Nanobody substitutions against the ascorbate-specific PTS system EIIA component

The target is the ascorbate-specific PTS system EIIA component.

Target sequence: MLTDWINENNLQLFTRVNDWRQAVALAVQPMIESGAVESRYLDAIYAMHEEIGPYYVLAEGIAMPHSRPEDGVIKTALSLMIITEGVSFGSPDNDPVYIVFALAAIDSHSHIEMIASLAKLFCEDDMINQLKKTTDKHKVLEIIRQF

Starting nanobody, numbered sequentially rather than by an antibody scheme: EVQLLESGGGEVQPGGSLRLSCAASGFDLSDYLNSWYRQAPGKQREWVSTILTNGNTQYAESVKGRFTISRDNAKNTLYLQMSSLRAEDTAVYYCAAREFDTGLLHPWGEDSKVYWGQGTLVTVKP

A model of the two together, with the target as the first chain:
């Protein structure tokens, strides 16, 4: 279930952010603060984005910033950030992005259930539309508890 | 046997337009991530734009709104339509085809093959 990975401490709600760089930094910050990733994990995401583009923006309105386990992952973790006004990542087919799931995985097995839960959520247009508009953490937790 | 061949480069005035082409042989472009990169004299190669296997497109901030990437699967050809060109767009432009990992967390393996073209020069006059 997604609530095994997301709680009040790694869930953030914003009206607006400056740009995609700030969005990614804010989304990764709870994972750095909890010790799940080293600060160089954020640098690795930026470097990969600069080298090959926004590889983690693959669904409409959703970004999943991540890098490789060797880029400073200590422990598998997830964070959720909602940006109600959206932000552009340079991916016209998927922009604006409203929902940011930052992801760190220690290995391929530890994230299979998490990815499956995320995939189920991404298929539910009604739930995605509710998440984009919410300003209440309790409502967010109520929605993701269903996955 | 596998080849990417760029064409369409040339000299252009600021504000002008060019269309680059990249013809692939020996493999189907649609099975790969297709990208344009560029390298100005004395600088590192930088990413410009990507078209994904599903047709979605992505752009570097420096070219967003001015460049359009597209792919014609029937002709096995990648394109870059460039408009509103500026002096800083002067570079050798390369097309690349990169193996796409189907996993969400690992879009690239360490052993992923990247096929590169030879490059085509675009010169935008100062």
């Amino acid at each position: 279930m997604l609530t095994d990975w997301i709680n009040e401490n790694n869930l953030q709600l914003f009206t607006r952010v400056n740009d995609w760089r700030q969005a990614v930094a804010l989304a990764v910050q709870p994972m750095i603060e909890s010790g799940a990733v080293e600060s160089r994990y954020l640098d690795a995401i930026y470097a990969m984005h600069e080298e090959i583009g926004p590889y983690y923006v693959l669904a409409e309105g959703i970004a999943m910033p991540h890098s490789r386990p060797e880029d400073g992952v200590i422990k598998t973790a997830l964070s959720l950030m909602i940006i109600t006004e959206g932000v552009s990542f340079g991916s016209p087919d998927n922009d604006p992005v409203y929902i940011v799931f930052a992801l760190a995985a220690i290995d391929s097995h530890s994230h299979i259930e998490m990815i499956a839960s995320l995939a189920k959520l991404f298929c539910e247009d009604d739930m995605i539309n509710q998440l984009k508009k919410t300003t209440d953490k309790h409502k967010v937790l109520e929605i993701i508890r269903q996955f | 046997e596998v080849q990417l061949l760029e064409s369409g480069g040339g000299e252009v005035q600021p504000g002008g337009s060019l269309r680059l082409s990249c013809a692939a042989s020996g493999f189907d472009l649609s099975d790969y991530l297709n990208s344009w990169y560029r390298q100005a004299p004395g600088k590192q190669r930088e990413w410009v734009s990507t078209i994904l296997t599903n047709g979605n497109t992505q752009y570097a901030e420096s070219v967003k709104g001015r460049f359009t990437i597209s792919r014609d699967n029937a002709k096995n050809t990648l394109y870059l339509q460039m408009s509103s060109l500026r002096a800083e767009d002067t570079a050798v432009y390369y097309c690349a085809a990169r193996e796409f990992d189907t996993g969400l967390l690992h879009p690239w393996g360490e052993d992923s093959k990247v096929y590169w073209g030879q490059g085509t020069l675009v010169t935008v006059k100062p």

Every structure described here, and every gain, loss or neutral effect, is a computational estimate rather than a measurement.

1. Arg98 to Asn, in the binder's CDR3, gives far lower predicted affinity than the starting design, which serves as the baseline. Arg98 only grazes Ile52 on a target helix, yet the Asn variant cannot be placed on the target with confidence. So slight a contact does not explain so large a loss, and the baseline keeps Arg98.

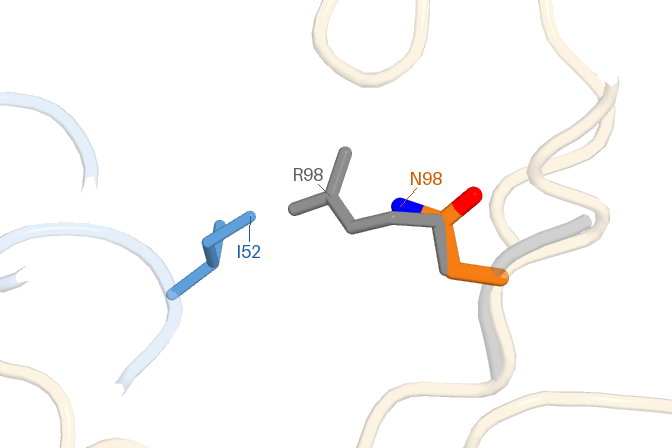
Arg98 to Asn, overlaid on the earlier design's pose near target Ile52, with the old side chain gray, the new one orange and the target blue. These views use one predicted model apiece and draw its polar contacts as dashes; the text follows the consensus of the predictions, so the two can differ.

2. Leu104 to Phe, also in CDR3, is predicted to roughly preserve affinity. Leu104 rests against target Ile115, whereas Phe makes only glancing contact with target Leu58, Met64 and His66. The larger hydrophobic side chain seems to trade one contact for others without net benefit, so Leu104 stays.

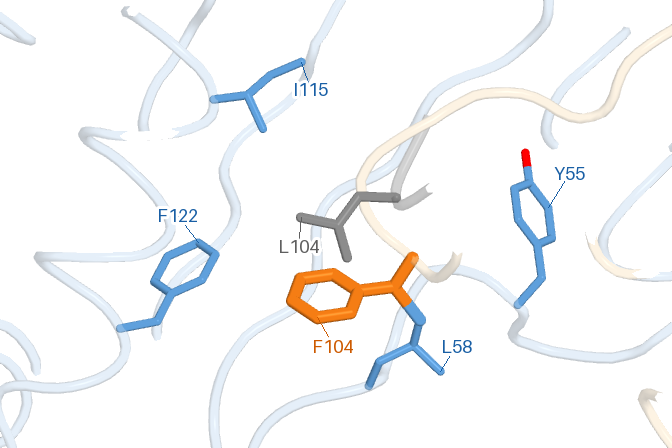
Leu104 to Phe, with target Tyr55, Leu58, Ile115 and Phe122.

3. Tyr59 to Thr, in CDR2, is expected to leave the binder far less able to bind the target. Tyr59 forms a backbone-to-backbone hydrogen bond with target Gly90 and lies against Pro92 in the same loop. With Thr, no reliable binding pose emerges. Thr could in principle make the same backbone bond, so the loss may reflect the missing aromatic ring or a changed local conformation. Tyr59 is kept.

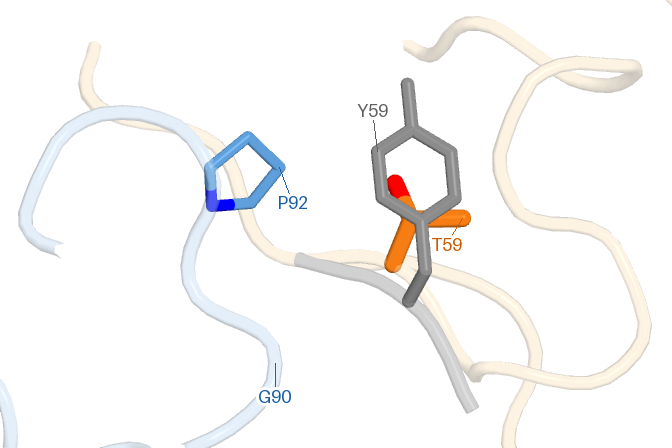
Tyr59 to Thr, with target Gly90 and Pro92.

4. With Gly103 to Glu in CDR3, the complex is predicted to form far more readily. Gly103 has no steady contact with the target, while Glu packs against Ile112 on a target helix. Binder Leu104 also gains packing with target Ser108 and a backbone hydrogen bond to target His111, and binder Leu52 meets target Leu58. Since isoleucine is nonpolar, the benefit plausibly comes from the methylene groups of Glu and a better seated loop, more than from charge. This variant becomes the baseline.

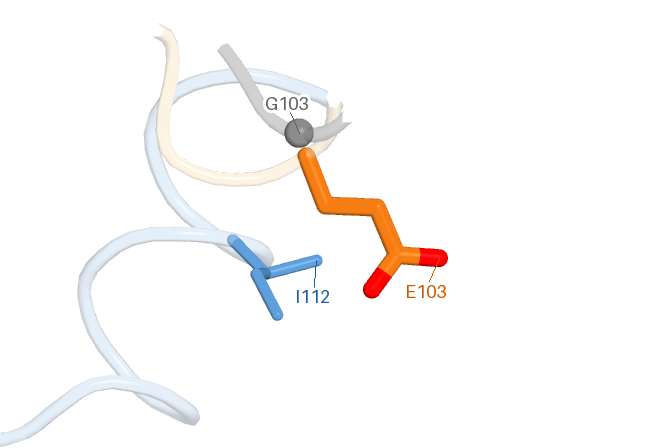
Gly103 to Glu, with target Ile112.

5. When Arg98 to Glu is introduced into the baseline, modelled binding is greatly weakened. In this baseline, Arg98 forms a salt bridge with target Glu51 and packs against target Ile52. The Glu variant has no dependable placement. Putting an acid beside target Glu51 could cause repulsion, but neutral Asn also fares badly in step 1, which points to the loss of Arg itself. The substitution is dropped.

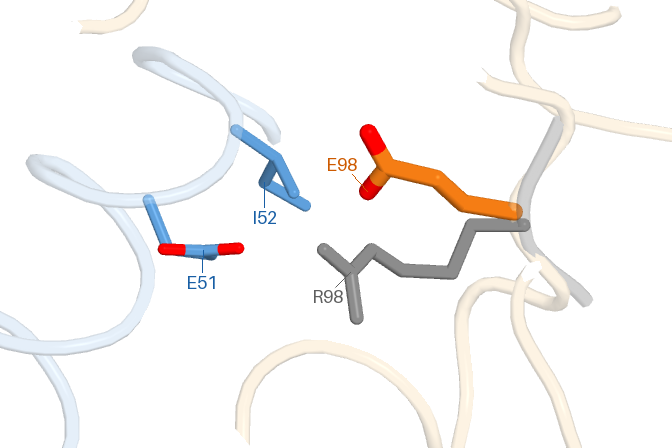
Arg98 to Glu, overlaid on the earlier design's pose, with target Glu51 and Ile52.

6. With Leu105 to Phe in CDR3, the target is expected to find the binder about as tight a partner as before. Both residues pack against target Leu58 and Ile115 and make a backbone hydrogen bond to target His66. Elsewhere, binder Leu52 loses target Leu58, and binder Leu104 loses its bond to target His111. This hydrophobic patch appears to accept the ring without rewarding it, and Leu105 remains.

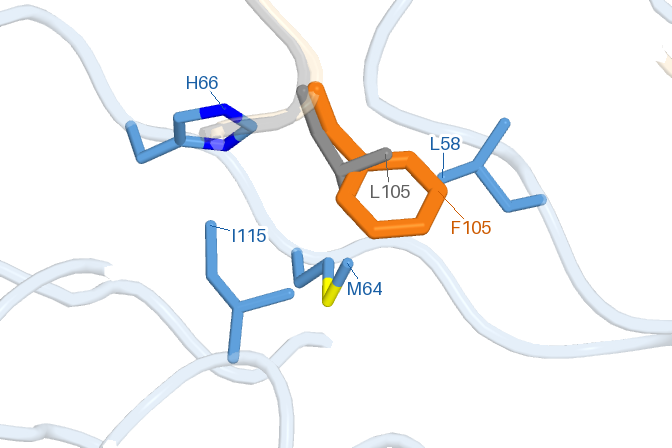
Leu105 to Phe, with target Leu58, Met64, His66 and Ile115.

7. His106 to Gly, in CDR3, gives higher predicted affinity than the baseline. His106 lies against target Tyr55, His66, Ser67 and Arg68. Gly makes no lasting contact, but binder Trp108 now reaches target Tyr55, His66 and Ser67. A reasonable inference is that removing the imidazole gives the broader indole room, or lets the loop bend to deliver it. The gain comes despite lost packing of binder Leu52 with target Leu58 and of binder Leu104 with target Ser108. Gly106 joins Glu103 in the baseline.

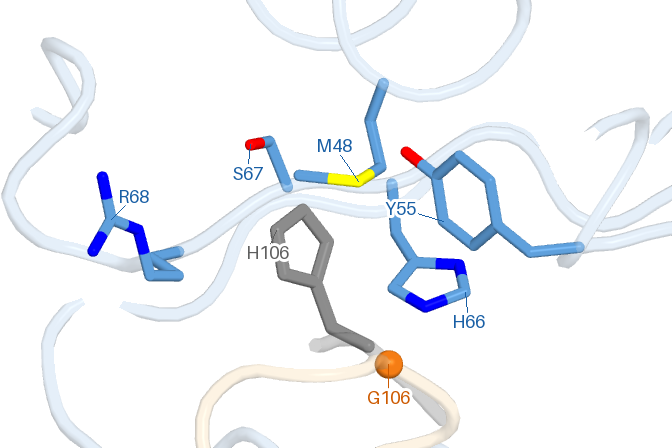
His106 to Gly, with target Met48, Tyr55, His66, Ser67 and Arg68.

8. Arg98 to Gly is computed to be strongly affinity-lowering. It removes the side chain that pairs with target Glu51 and leans on target Ile52, and the variant has no convincing bound arrangement. Unlike at binder position 106, nothing appears to compensate for the missing side chain. Arg98 is retained.

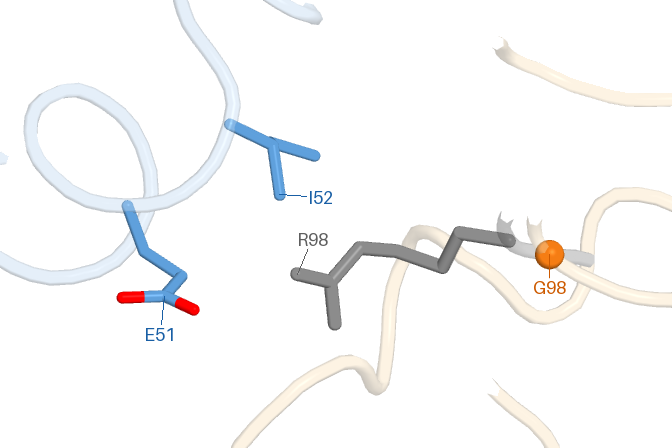
Arg98 to Gly, overlaid on the earlier design's pose, with target Glu51 and Ile52.

9. Arg98 to Ser is predicted to leave the binder much less able to engage the target. Where Arg reaches target Glu51 and Ile52, the Ser variant yields no trustworthy pose. A small polar group thus does no better than Asn, Glu or Gly. All are shorter than Arg and lack its positive charge, so these steps cannot separate reach from charge, or from a role in shaping CDR3. The baseline is unchanged.

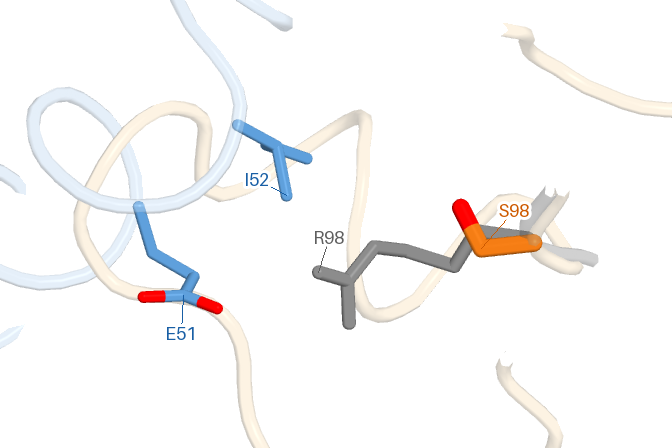
Arg98 to Ser, overlaid on the earlier design's pose, with target Glu51 and Ile52.

10. If the binder undergoes Glu103 to Arg, its complex with the target is expected to form about as readily. Arg packs against target Ile112 just as Glu does. Tolerance of a charge reversal supports the reading of step 4: what likely counts here is the aliphatic stretch that the two side chains share. Glu103 stays.

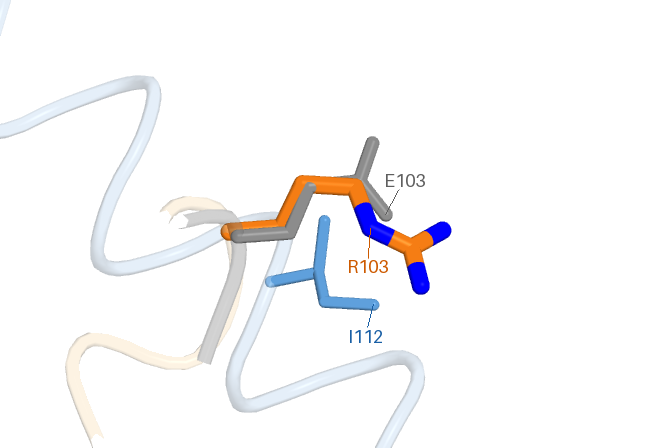
Glu103 to Arg, with target Ile112.

11. When Ser35 to Arg is introduced into CDR1, predicted binding is sharply weakened. Ser35 only brushes target Ile52, and with Arg the binder's position on the target becomes uncertain. There may be too little room for a long, charged side chain beside that nonpolar residue, though no reliable structure is available to show it. Ser35 is kept.

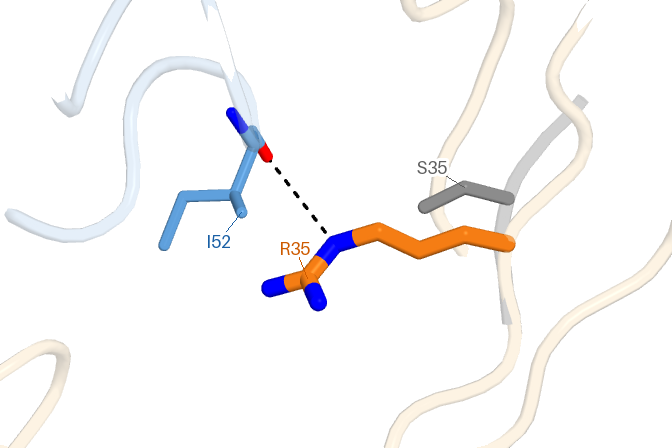
Ser35 to Arg, with target Ile52.

12. With Leu33 to Trp in CDR1, the binder is modelled as a tighter partner for the target. Leu33 scarcely reaches target Ile52, whereas Trp packs against target Tyr55 and Leu58, and binder Phe100 also gains contact with that leucine. The large indole probably covers this aromatic and aliphatic surface more fully. That apparently outweighs the loss of the salt bridge from binder Arg98 to target Glu51, along with hydrogen bonds from binder Thr50 to the target Ile52 backbone and from the binder Leu104 backbone to target His66. Trp33 is carried forward.

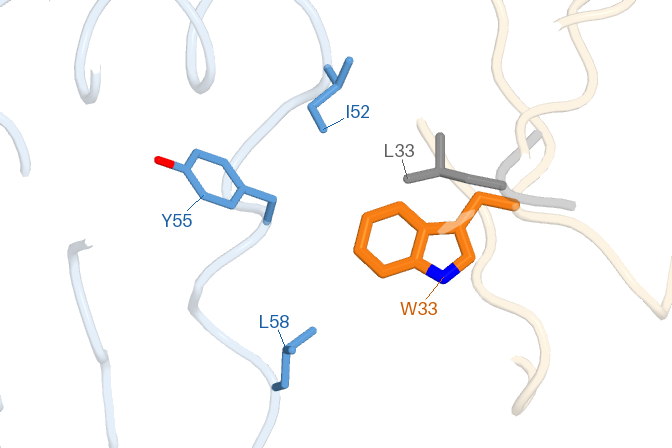
Leu33 to Trp, with target Ile52, Tyr55 and Leu58.

13. Asn56 to Lys, in CDR2, gives predicted affinity similar to the baseline's. Lys keeps the packing that Asn makes with target Asp93 and adds a hydrogen bond to target Asn94, while binder Lys64 gains one to target Ser88. The added bonds bring no clear benefit, perhaps because these polar loop residues are already well served by water. Asn56 remains.

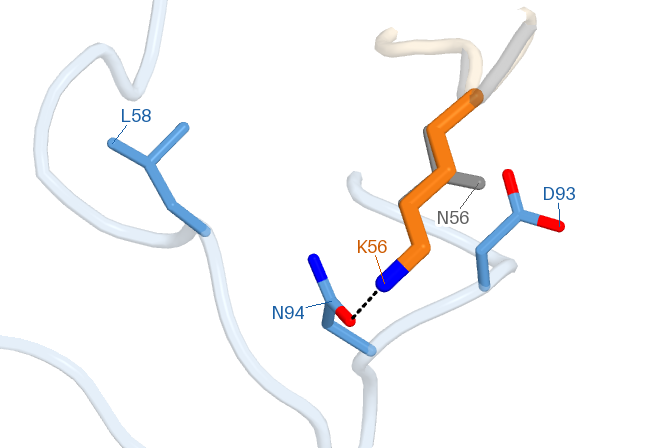
Asn56 to Lys, with target Leu58, Asp93 and Asn94.

14. Thr57 to Tyr, in CDR2, is predicted to lower affinity. Both residues make the same backbone hydrogen bond to target Asp93, so the contacts do not explain the decline. The ring finds no new partner on the target, and the baseline keeps Thr57.

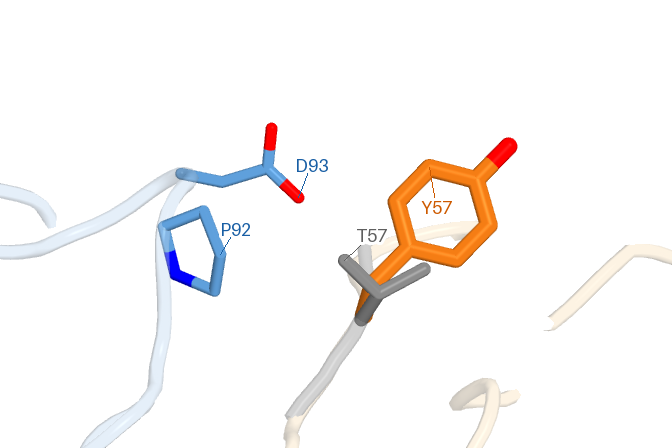
Thr57 to Tyr, with target Pro92 and Asp93.

15. Gln58 to Tyr, in CDR2, is expected to leave the binder less able to bind. Gln58 hydrogen-bonds to the backbone of target Pro54 and packs against target Pro54 and Ser91. Tyr keeps these contacts, extends to target Gly53 and Tyr55, and bonds to the backbone of target Val57. Binder Trp33 and Thr50 also gain contacts with target Ile52, as does binder Thr57 with target Asp93. However, binder Trp47 loses target Pro54, and binder Phe100 loses target Tyr55 and Leu58. The new ring may be displacing aromatic packing worth more than it adds. Gln58 stays.

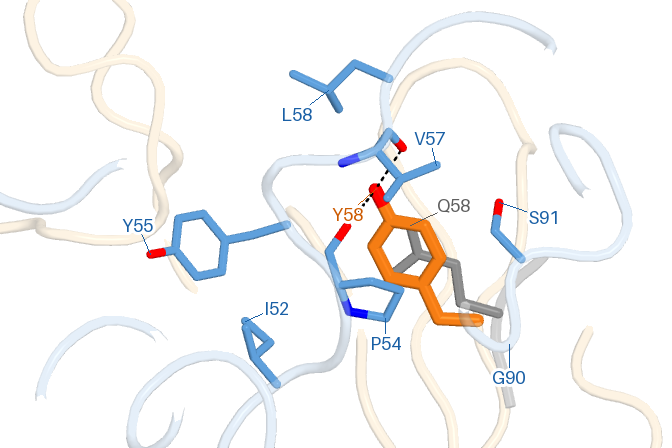
Gln58 to Tyr, with target Ile52, Pro54, Tyr55, Val57, Leu58, Gly90 and Ser91.

16. With Leu105 to Asp in CDR3, the complex is predicted to form far less readily. Leu105 sits against target Leu58 and Ile115 and bonds through its backbone to target His66. Asp keeps none of this and merely skims target His111. Binder Leu104 also loses target Ile112, although binder Lys64 gains a hydrogen bond to target Ser88. Since Phe is tolerated in step 6, the likely problem is a short, charged group facing a hydrophobic patch. Leu105 is retained.

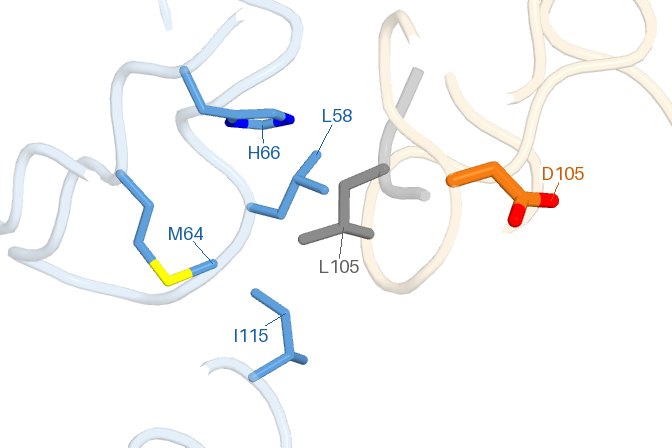
Leu105 to Asp, with target Leu58, Met64, His66 and Ile115.

The best design overall is the baseline from step 12, which carries Leu33 to Trp, Gly103 to Glu and His106 to Gly. Its predicted binding is far better than that of the starting design, and its interface is modelled with confidence.

Final sequence: EVQLLESGGGEVQPGGSLRLSCAASGFDLSDYWNSWYRQAPGKQREWVSTILTNGNTQYAESVKGRFTISRDNAKNTLYLQMSSLRAEDTAVYYCAAREFDTELLGPWGEDSKVYWGQGTLVTVKP

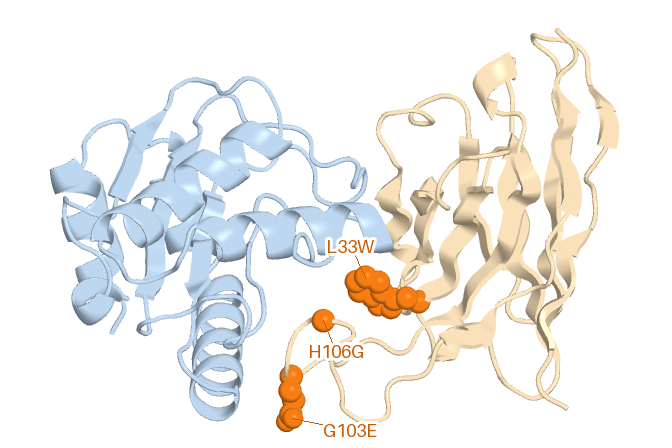
The whole final complex, with the target pale blue, the binder pale orange and the side chains that differ from the start as orange spheres.

Against this target, the predictions favor broad nonpolar coverage from CDR1 and CDR3. Binder Trp33 and Phe100 share target Tyr55 and Leu58. Binder position 105 calls for a hydrophobic residue, Leu or Phe, against target Leu58 and Ile115. At position 103, a long side chain of either charge reaches target Ile112, while neighboring Leu104 holds target His111 and Ile112. Gly is favored over His at position 106, apparently because it lets binder Trp108 spread across target Tyr55, His66 and Ser67.

The favored design also keeps binder Arg98 and Pro107 against target Ile52, and the binder's framework residues Tyr37 and Trp47 along the target stretch from Glu51 to Pro54. In CDR2, Thr57, Gln58 and Tyr59 engage target Asp93, Pro54 and Gly90 through hydrogen bonds involving backbone, yet their side chains still matter. The predictions argue against short or acidic replacements for binder Arg98, Arg at 35, Asp at 105, Thr at 59, and Tyr at 57 or 58. They favor added bulk where it reaches available nonpolar surface without displacing the aromatic residues already there.